# Fitting a minibinder to a grass sulfotransferase

The starting design is an 80-residue minibinder that rests two helices against a sulfotransferase from Pooideae.

Target sequence: SKMAGTETTSLQVPMAFKDADDGTIPVRPPTEYAAAVASLPTNPASKLKLRCYQGVWVLEDWVPGIIAMQRSFSTRPGDVVLASFPKCGTTWLKALIFATMARAAYPPASPAHPLRRLNPHDCVILLDRLFAVGREAVLERLPSPRLMCTHMPLSVLPPSISRGPDCKIVYICR

Starting design: MKKITETIKFNINGKKISANYEGEDPEKLLEESREDRIELMDEIEDRGDTPETQKARRKVIDSYLKALAGESVKLSIKLN

This is the structural model for those sequences.
């Protein structure tokens, strides 16, 4: 038979990303992947510094993060990734999904609600930028469920995000 | 019966919106006003990250939490 006390449930409450980042976590060296980026096609007619990576035109500065994410990002049970294009209501949607997922521990009226002191970008981190600046190690400090965001198309995301059993993807296109 | 109201007014980058919603169900009201709240937040973000837009974002988020808690809200944002 089942032992007493093994059904005591811990709350599965998302932690705001900023609360896990105490500034002490090592940053990946910024020169990693520079040669790979330099080898990619450019578009000299564009005012934006674009590179073509795996069939997708992206800002040059974002390419190292995409490569790092493809090589090193691993999912956990309970991961949620919000996938959207920029300017598709992402800021609002970050607030909505955080408040929804957190509501058992932080009802909207709670004075301790993380959204009362943090903006939605501090609660649900953009993976693309996080990896581009080499701070992805902070993700290991987050308890499950982890709430994250990406603007990258599915074709360049790790398969663990788009097709894996551990990760729910919320896709928004306006 | 308790009526809840939600007023959203903003004037940002030449875009002017004034909308009013009322009903008895907070979640239904938030669904009805969702597109106005999304548009407002996108317009705030389009102006960059400044002390002024940080305050505007704060107002939008605080209003959202109040509305989600079932409070009537009046949200008014003006950015030059």
């Amino acid at each position: 038979s089942k032992m007493a006390g093994t059904e005591t449930t811990s709350l599965q409450v998302p932690m705001a990303f900023k609360d896990a980042d105490d500034g002490t976590i090592p940053v990946r060296p910024p020169t990693e992947y520079a040669a790979a980026v330099a080898s990619l096609p450019t578009n000299p007619a564009s005012k934006l510094k674009l590179r073509c990576y795996q069939g997708v035109w992206v800002l040059e500065d974002w390419v190292p993060g995409i490569i790092a994410m493809q090589r090193s990002f691993s999912t956990r049970p309970g991961d949620v990734v919000l996938a959207s294009f920029p300017k598709c209501g992402t800021t609002w949607l970050k607030a909505l999904i955080f408040a929804t997922m957190a509501r058992a521990a932080y009802p909207p009226a709670s004075p301790a609600h993380p959204l009362r002191r943090l903006n939605p970008h501090d609660c649900v981190i953009l993976l693309d930028r996080l990896f581009a600046v080499g701070r992805e190690a902070v993700l290991e400090r987050l308890p499950s469920p982890r709430l994250m965001c990406t603007h990258m198309p599915l074709s360049v995301l790790p398969p663990s995000i788009s097709r894996g059993p551990d990760c729910k993807i919320v896709y928004i296109c306006r | 019966m308790k009526k809840i109201t939600e007023t959203i007014k903003f004037n940002i980058n030449g875009k002017k919106i004034s909308a009013n919603y009322e009903g008895e169900d907070p979640e239904k009201l938030l669904e009805e006003s969702r597109e106005d709240r999304i548009e407002l937040m996108d317009e705030i973000e389009d102006r960059g990250d400044t002390p002024e837009t940080q305050k505007a974002r704060r107002k939008v988020i605080d209003s959202y939490l109040k509305a989600l808690a079932g409070e009537s809200v009046k949200l008014s944002i003006k950015l030059n």

The binder's first helix lies along target Lys87, Gly89, Thr91 and Trp92. Its second also meets Trp92, and reaches target Pro108 and the stretch from His113 to Pro120. Every residue numbered above 80 here belongs to the target, and the rest to the binder.

All structures and binding outcomes are predictions from modeled interfaces, not measurements. Each candidate makes a replacement in the current lead, the best design so far, and is compared with it.

## Along the two helices

Problem: Binder Met41, in the first helix, rests against target Thr91. What does Met41→Gln do?

Solution: Predicted binding is weaker, so Met41 stays. Glutamine still touches Thr91, but binder Glu45 loses its hydrogen bond to His121 and Val60 leaves Trp92. A polar amide may seat this helix less well than methionine.

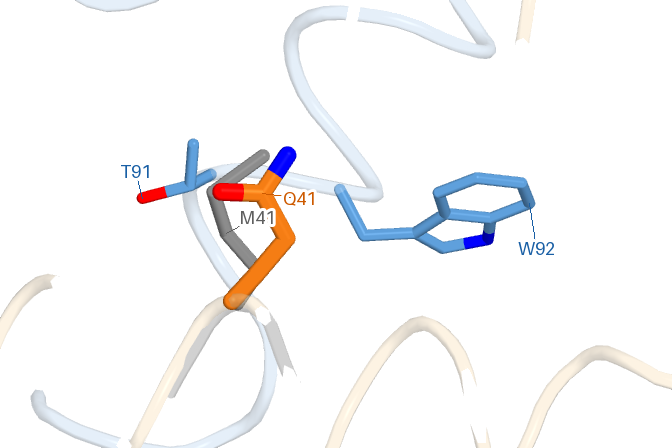
Met41→Gln beside target Thr91 and Trp92, with the old side chain gray, the new one orange and target residues blue. In every panel, a dashed line is a polar contact in that particular model; a bond that most other predictions lack is treated as absent in the text.

Problem: Binder Ala69, in the second helix, touches target Pro108. How does Ala69→Glu fare?

Solution: The candidate is predicted to bind more weakly and is dropped. Glutamate keeps Pro108 and hydrogen-bonds to the Ala109 backbone, while binder Leu65 trades Leu115 for Pro108. The new bond may not repay placing a charge against a nonpolar loop.

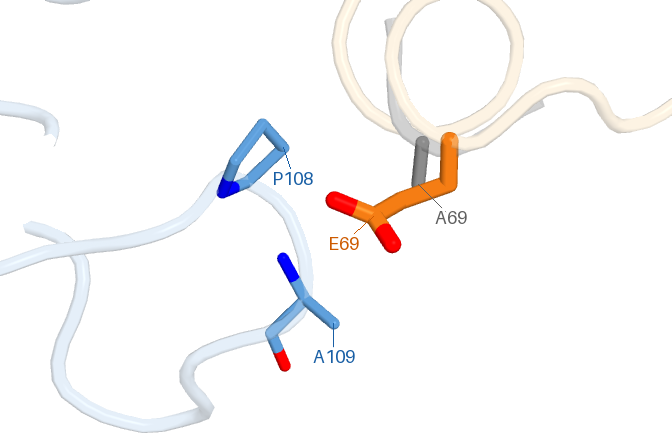
Ala69→Glu with target Pro108 and Ala109.

Problem: Binder Arg37, in the first helix, lies against target Trp92. What follows from Arg37→Met?

Solution: Predicted binding is stronger, and this becomes the current lead. Methionine keeps the Trp92 contact, although binder Val60 loses it. An uncharged, flexible chain probably suits the indole ring better.

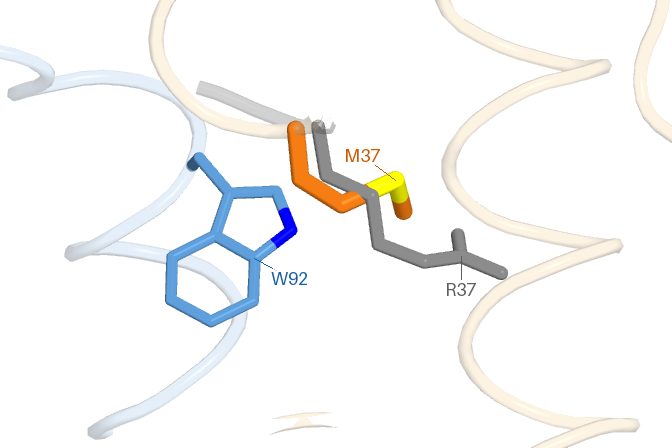
Arg37→Met next to target Trp92.

## The face of the second helix

Problem: Binder Arg58 leans on target Arg116 and hydrogen-bonds to the backbone of Leu115, Arg116 and Leu118. What happens with Arg58→Trp?

Solution: Predicted binding weakens, and arginine remains. Tryptophan touches Leu115 and Arg116 without those bonds, and binder Asp42, Glu45 and Asp46 each lose contact they previously made. The bulky ring may disturb how both helices sit.

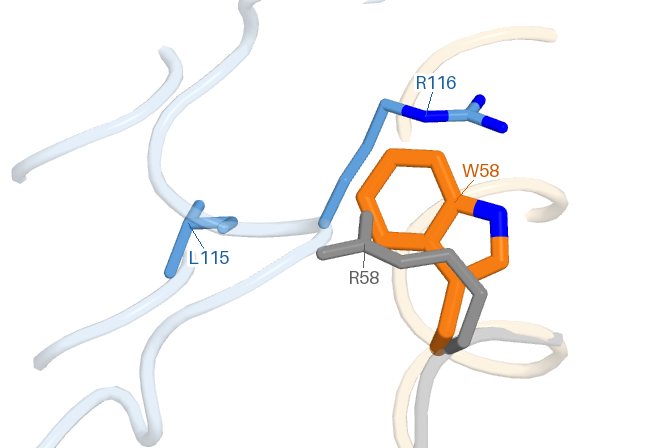
Arg58→Trp near target Leu115 and Arg116, with the old binder laid onto the new pose.

Problem: Binder Leu68 sits against target Pro108. Does Leu68→His change anything?

Solution: This candidate is predicted to bind more weakly and is set aside. Histidine still meets Pro108, so the contacts do not explain the loss. Its greater polarity may be the cost.

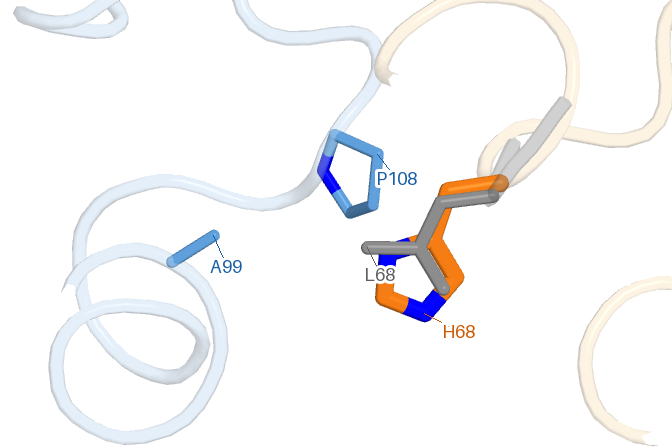
Leu68→His with target Ala99 and Pro108.

Problem: Binder Tyr64 contacts target Trp92 and Leu96. What comes of removing its hydroxyl with Tyr64→Phe?

Solution: Predicted binding is about the same, so the current lead stands. Phenylalanine adds Ala95 and Ala99, and binder Asp42 gains a salt bridge to Arg174, while Asp46 and Arg58 lose some contact. Gains and losses may cancel.

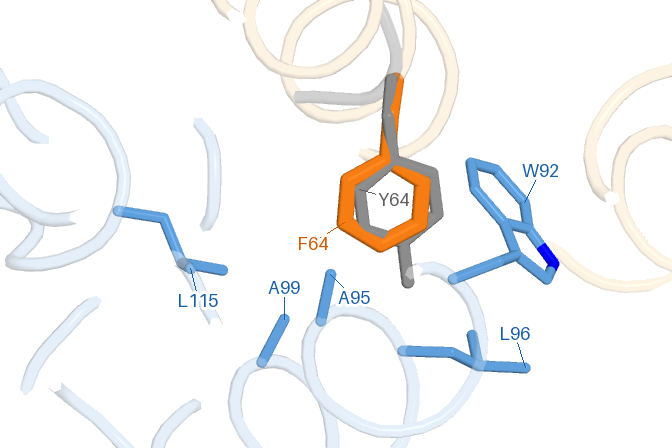
Tyr64→Phe among target Trp92, Ala95, Leu96, Ala99 and Leu115.

Problem: Binder Leu65 nestles against target His113, Leu115 and Arg116. Where does Leu65→Lys take the design?

Solution: Predicted binding is far weaker, and leucine stays. The model cannot place this candidate reliably, so its contacts are unknown. Plausibly, lysine gives up nonpolar packing while bringing a positive charge near Arg116.

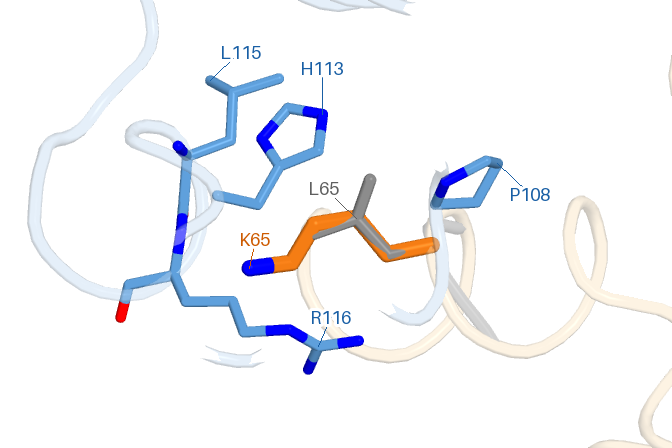
Leu65→Lys laid onto the earlier design's pose, with target Pro108, His113, Leu115 and Arg116.

Problem: Binder Tyr64 still lies on target Trp92 and Leu96. What about Tyr64→Arg?

Solution: The candidate is predicted to bind far more weakly and is discarded. Arginine keeps Trp92 but loses Leu96. Binder Leu30 reaches Trp92, while Glu45 loses its hydrogen bond to Thr91. This hydrophobic patch probably accommodates a charge poorly.

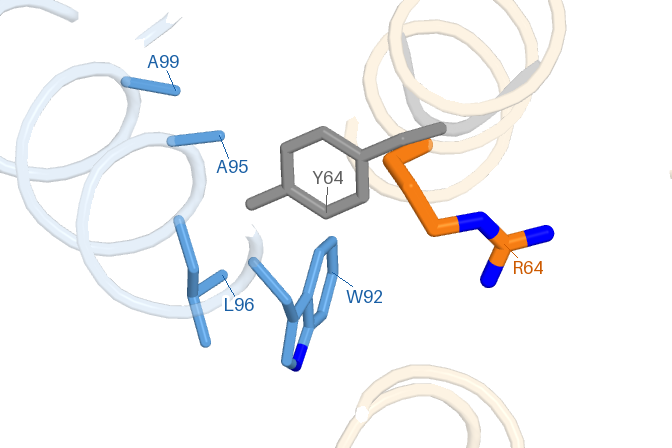
Tyr64→Arg facing target Trp92, Ala95, Leu96 and Ala99.

## Around target Thr91, Asn119 and His121

Problem: Binder Arg57, in the second helix, lies along target Asn119 and Pro120. What does the charge reversal Arg57→Glu bring?

Solution: Predicted binding is weaker, so Arg57 is retained. Glutamate hydrogen-bonds to Asn119 but gives up the packing against both residues. Arginine's long chain, or its charge, may be worth more than that bond.

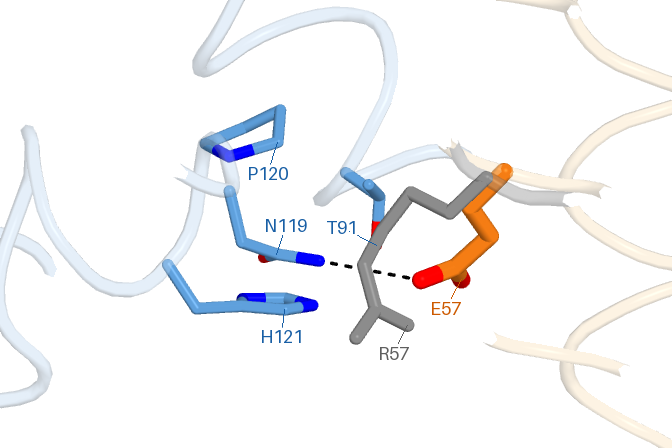
Arg57→Glu with target Thr91, Asn119, Pro120 and His121.

Problem: Binder Glu45, in the first helix, presses on target Thr91 and hydrogen-bonds to it and His121. How does Glu45→Ser compare?

Solution: It is predicted to bind far more weakly and is not kept. Serine bonds only to Thr91. Binder Arg58 loses its hold on Leu115 and Arg116, though Asp62 gains a salt bridge to Arg116. Serine seems too short to link Thr91 with His121.

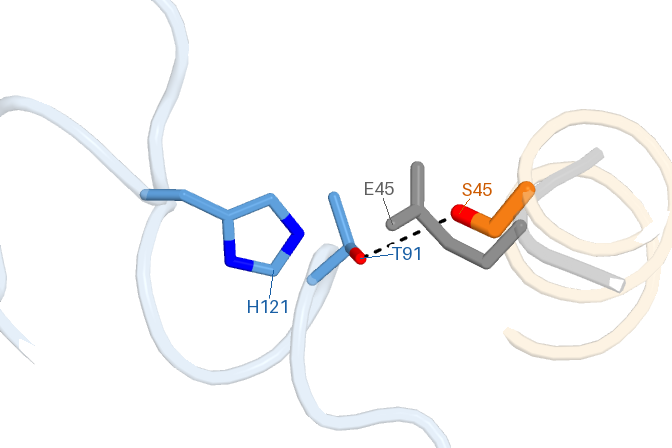
Glu45→Ser beside target Thr91 and His121.

## The Trp92 helix and its surroundings

Problem: The ring of binder Tyr64 meets target Trp92 and Leu96. What results from Tyr64→Leu?

Solution: Predicted binding is far stronger, making this the current lead, with Met37 carried along. Leucine contacts Trp92, Ala95 and Leu96, and binder Ile38 now reaches Leu93, although Asp46 and Arg58 lose some contact. Since phenylalanine changes little and arginine does much worse, the likely advantage is a compact nonpolar shape that lets the helices settle.

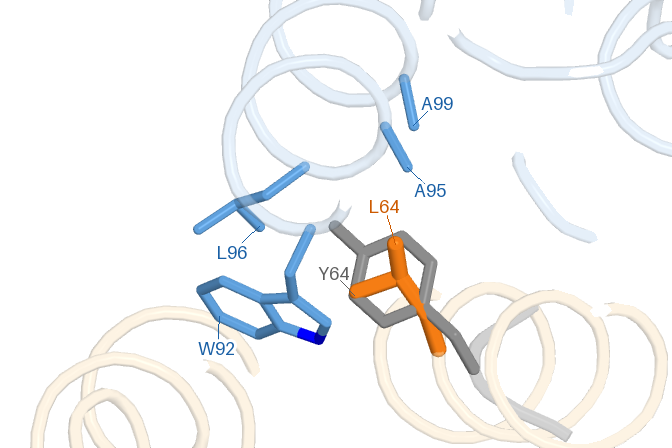
Tyr64→Leu among target Trp92, Ala95, Leu96 and Ala99.

Problem: Binder Arg34, in the first helix, grazes target Trp92 and Leu93. What is the effect of Arg34→Thr?

Solution: Predicted binding hardly changes, and Arg34 stays. Threonine brushes Trp92 and Leu96, while binder Glu45 loses its bond to Thr91. Neither side chain appears close enough to contribute much.

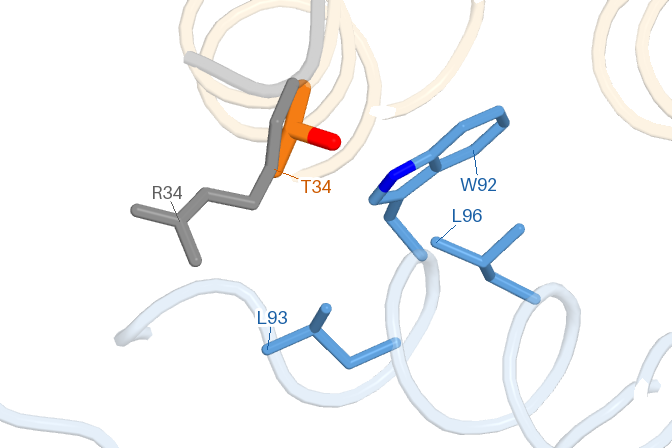
Arg34→Thr near target Trp92, Leu93 and Leu96.

Problem: Binder Ile61, in the second helix, fits against target Leu115 and Pro120. What happens when Ile61→Val trims a carbon?

Solution: The candidate is predicted to bind about as tightly and is not adopted. Valine keeps the same partners, suggesting that either branched side chain covers this spot.

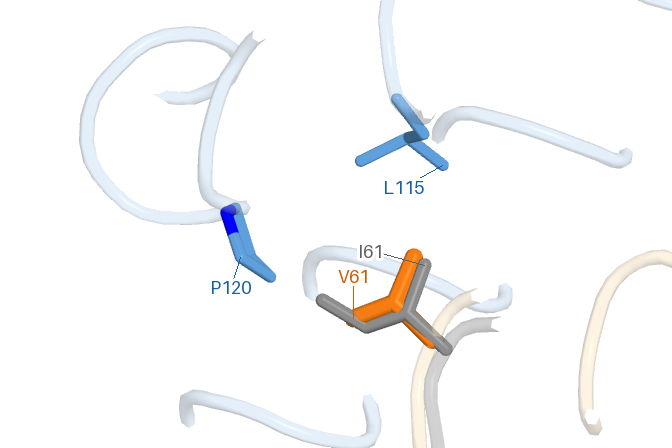
Ile61→Val with target Leu115 and Pro120.

Problem: Binder Met37 rests on target Trp92. How does the design respond to Met37→Gly?

Solution: Predicted binding is far weaker, so methionine remains. Glycine scarcely reaches Trp92, and the binder shifts: Phe10 meets Trp92, Glu27 loses its salt bridge to Arg103, and Glu45 its bond to Thr91. Removing the side chain probably costs packing and may loosen the helix.

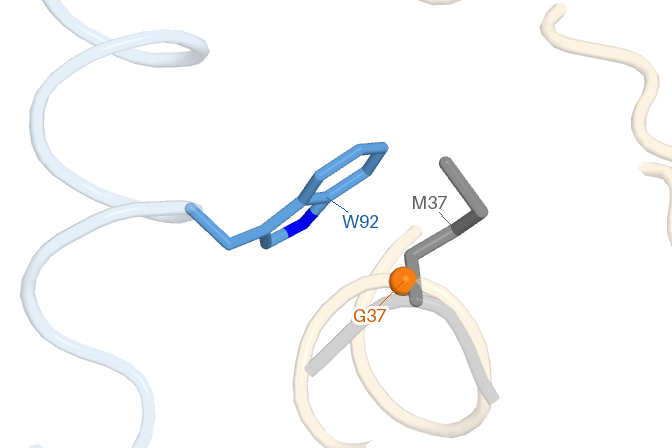
Met37→Gly next to target Trp92.

## Near target Arg116, and a binder loop

Problem: Binder Asp62, in the second helix, lightly touches target Arg116. What does the longer side chain of Asp62→Glu do?

Solution: Predicted binding is essentially unchanged, and Asp62 stays. Glutamate forms a salt bridge with Arg116, but binder Arg58 loses its contacts with Leu115 and Arg116. One interaction may simply substitute for the others.

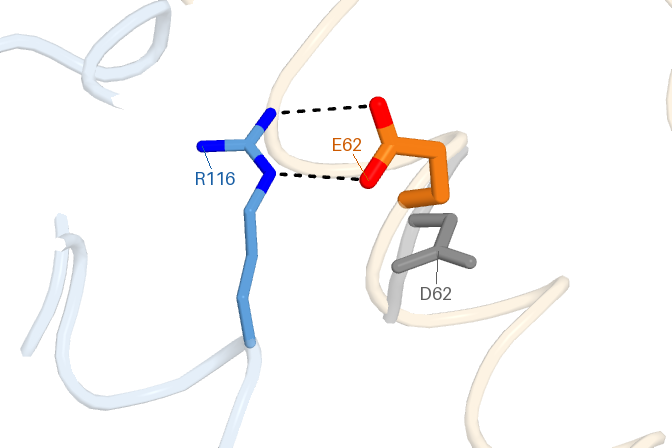
Asp62→Glu beside target Arg116.

Problem: In the current lead, binder Arg58 touches target Arg116 and hydrogen-bonds to the Leu115 backbone. How does Arg58→Gln turn out?

Solution: Predicted binding is similar, leaving the current lead in place. Glutamine loses Arg116 but preserves the backbone bond. Given the earlier tryptophan result, a flexible hydrogen-bond donor seems more important here than charge.

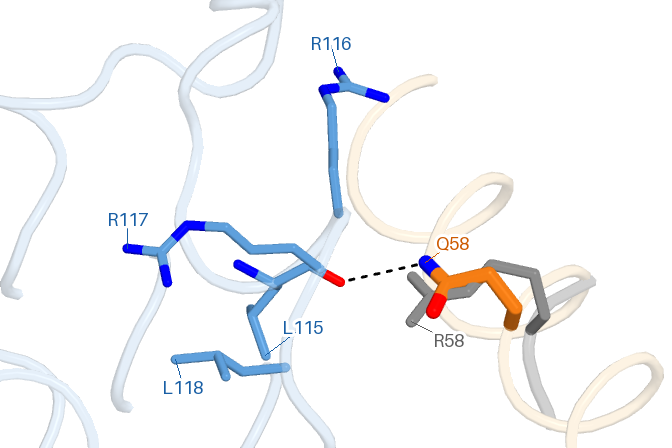
Arg58→Gln with target Leu115, Arg116, Arg117 and Leu118.

Problem: Binder Glu24 sits in a loop without lasting contact with the target. What follows from Glu24→Thr?

Solution: Predicted binding stays about level, and the replacement is not kept. Threonine makes no consistent contact either, which probably explains the result.

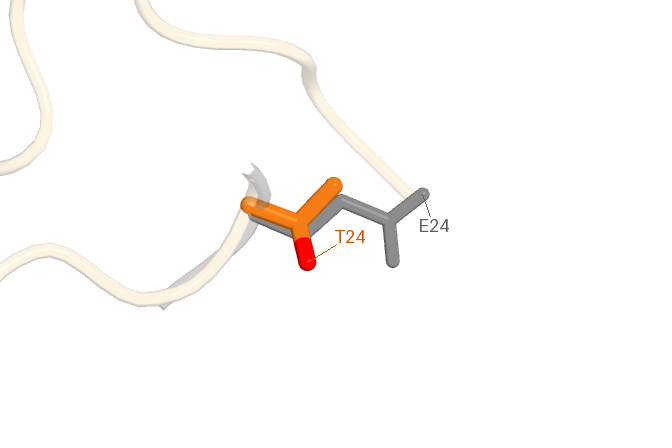
Glu24→Thr, with no target residue near enough to draw.

## The whole interface

The best design overall carries Arg37→Met + Tyr64→Leu. It is predicted to bind far more tightly than the starting design, with a confidently modeled interface.

Final design: MKKITETIKFNINGKKISANYEGEDPEKLLEESREDMIELMDEIEDRGDTPETQKARRKVIDSLLKALAGESVKLSIKLN

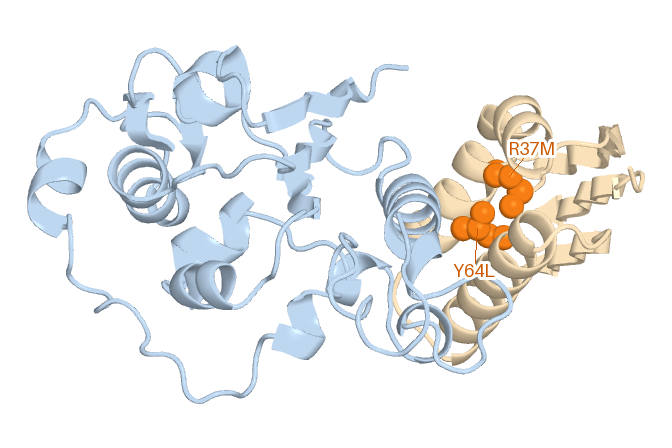
The final complex, with the target pale blue, the binder pale orange and the side chains from Arg37→Met + Tyr64→Leu as orange spheres.

The predictions favor a nonpolar surface around target Trp92, supplied by binder Leu30, Met37, Ile38, Met41, Val60 and Leu64. Position 37 does best with methionine, and position 64 with leucine rather than an aromatic ring. Binder Ile61, Leu65, Leu68 and Ala69 extend this surface across target Pro120, Leu115, Pro108 and Ala109, with valine also acceptable at 61.

Among the binder's polar residues, the predictions favor a glutamate at 45 that reaches both target Thr91 and His121, arginine at 57, and a flexible donor at 58 for the Leu115 backbone. Positions 24, 34 and 62 tolerate the replacements tried.

They disfavor the charges tried at 64, 65 and 69, more polar residues at 41 and 68, glutamate at 57, a bulky ring at 58, and sharply shortened side chains at 37 and 45.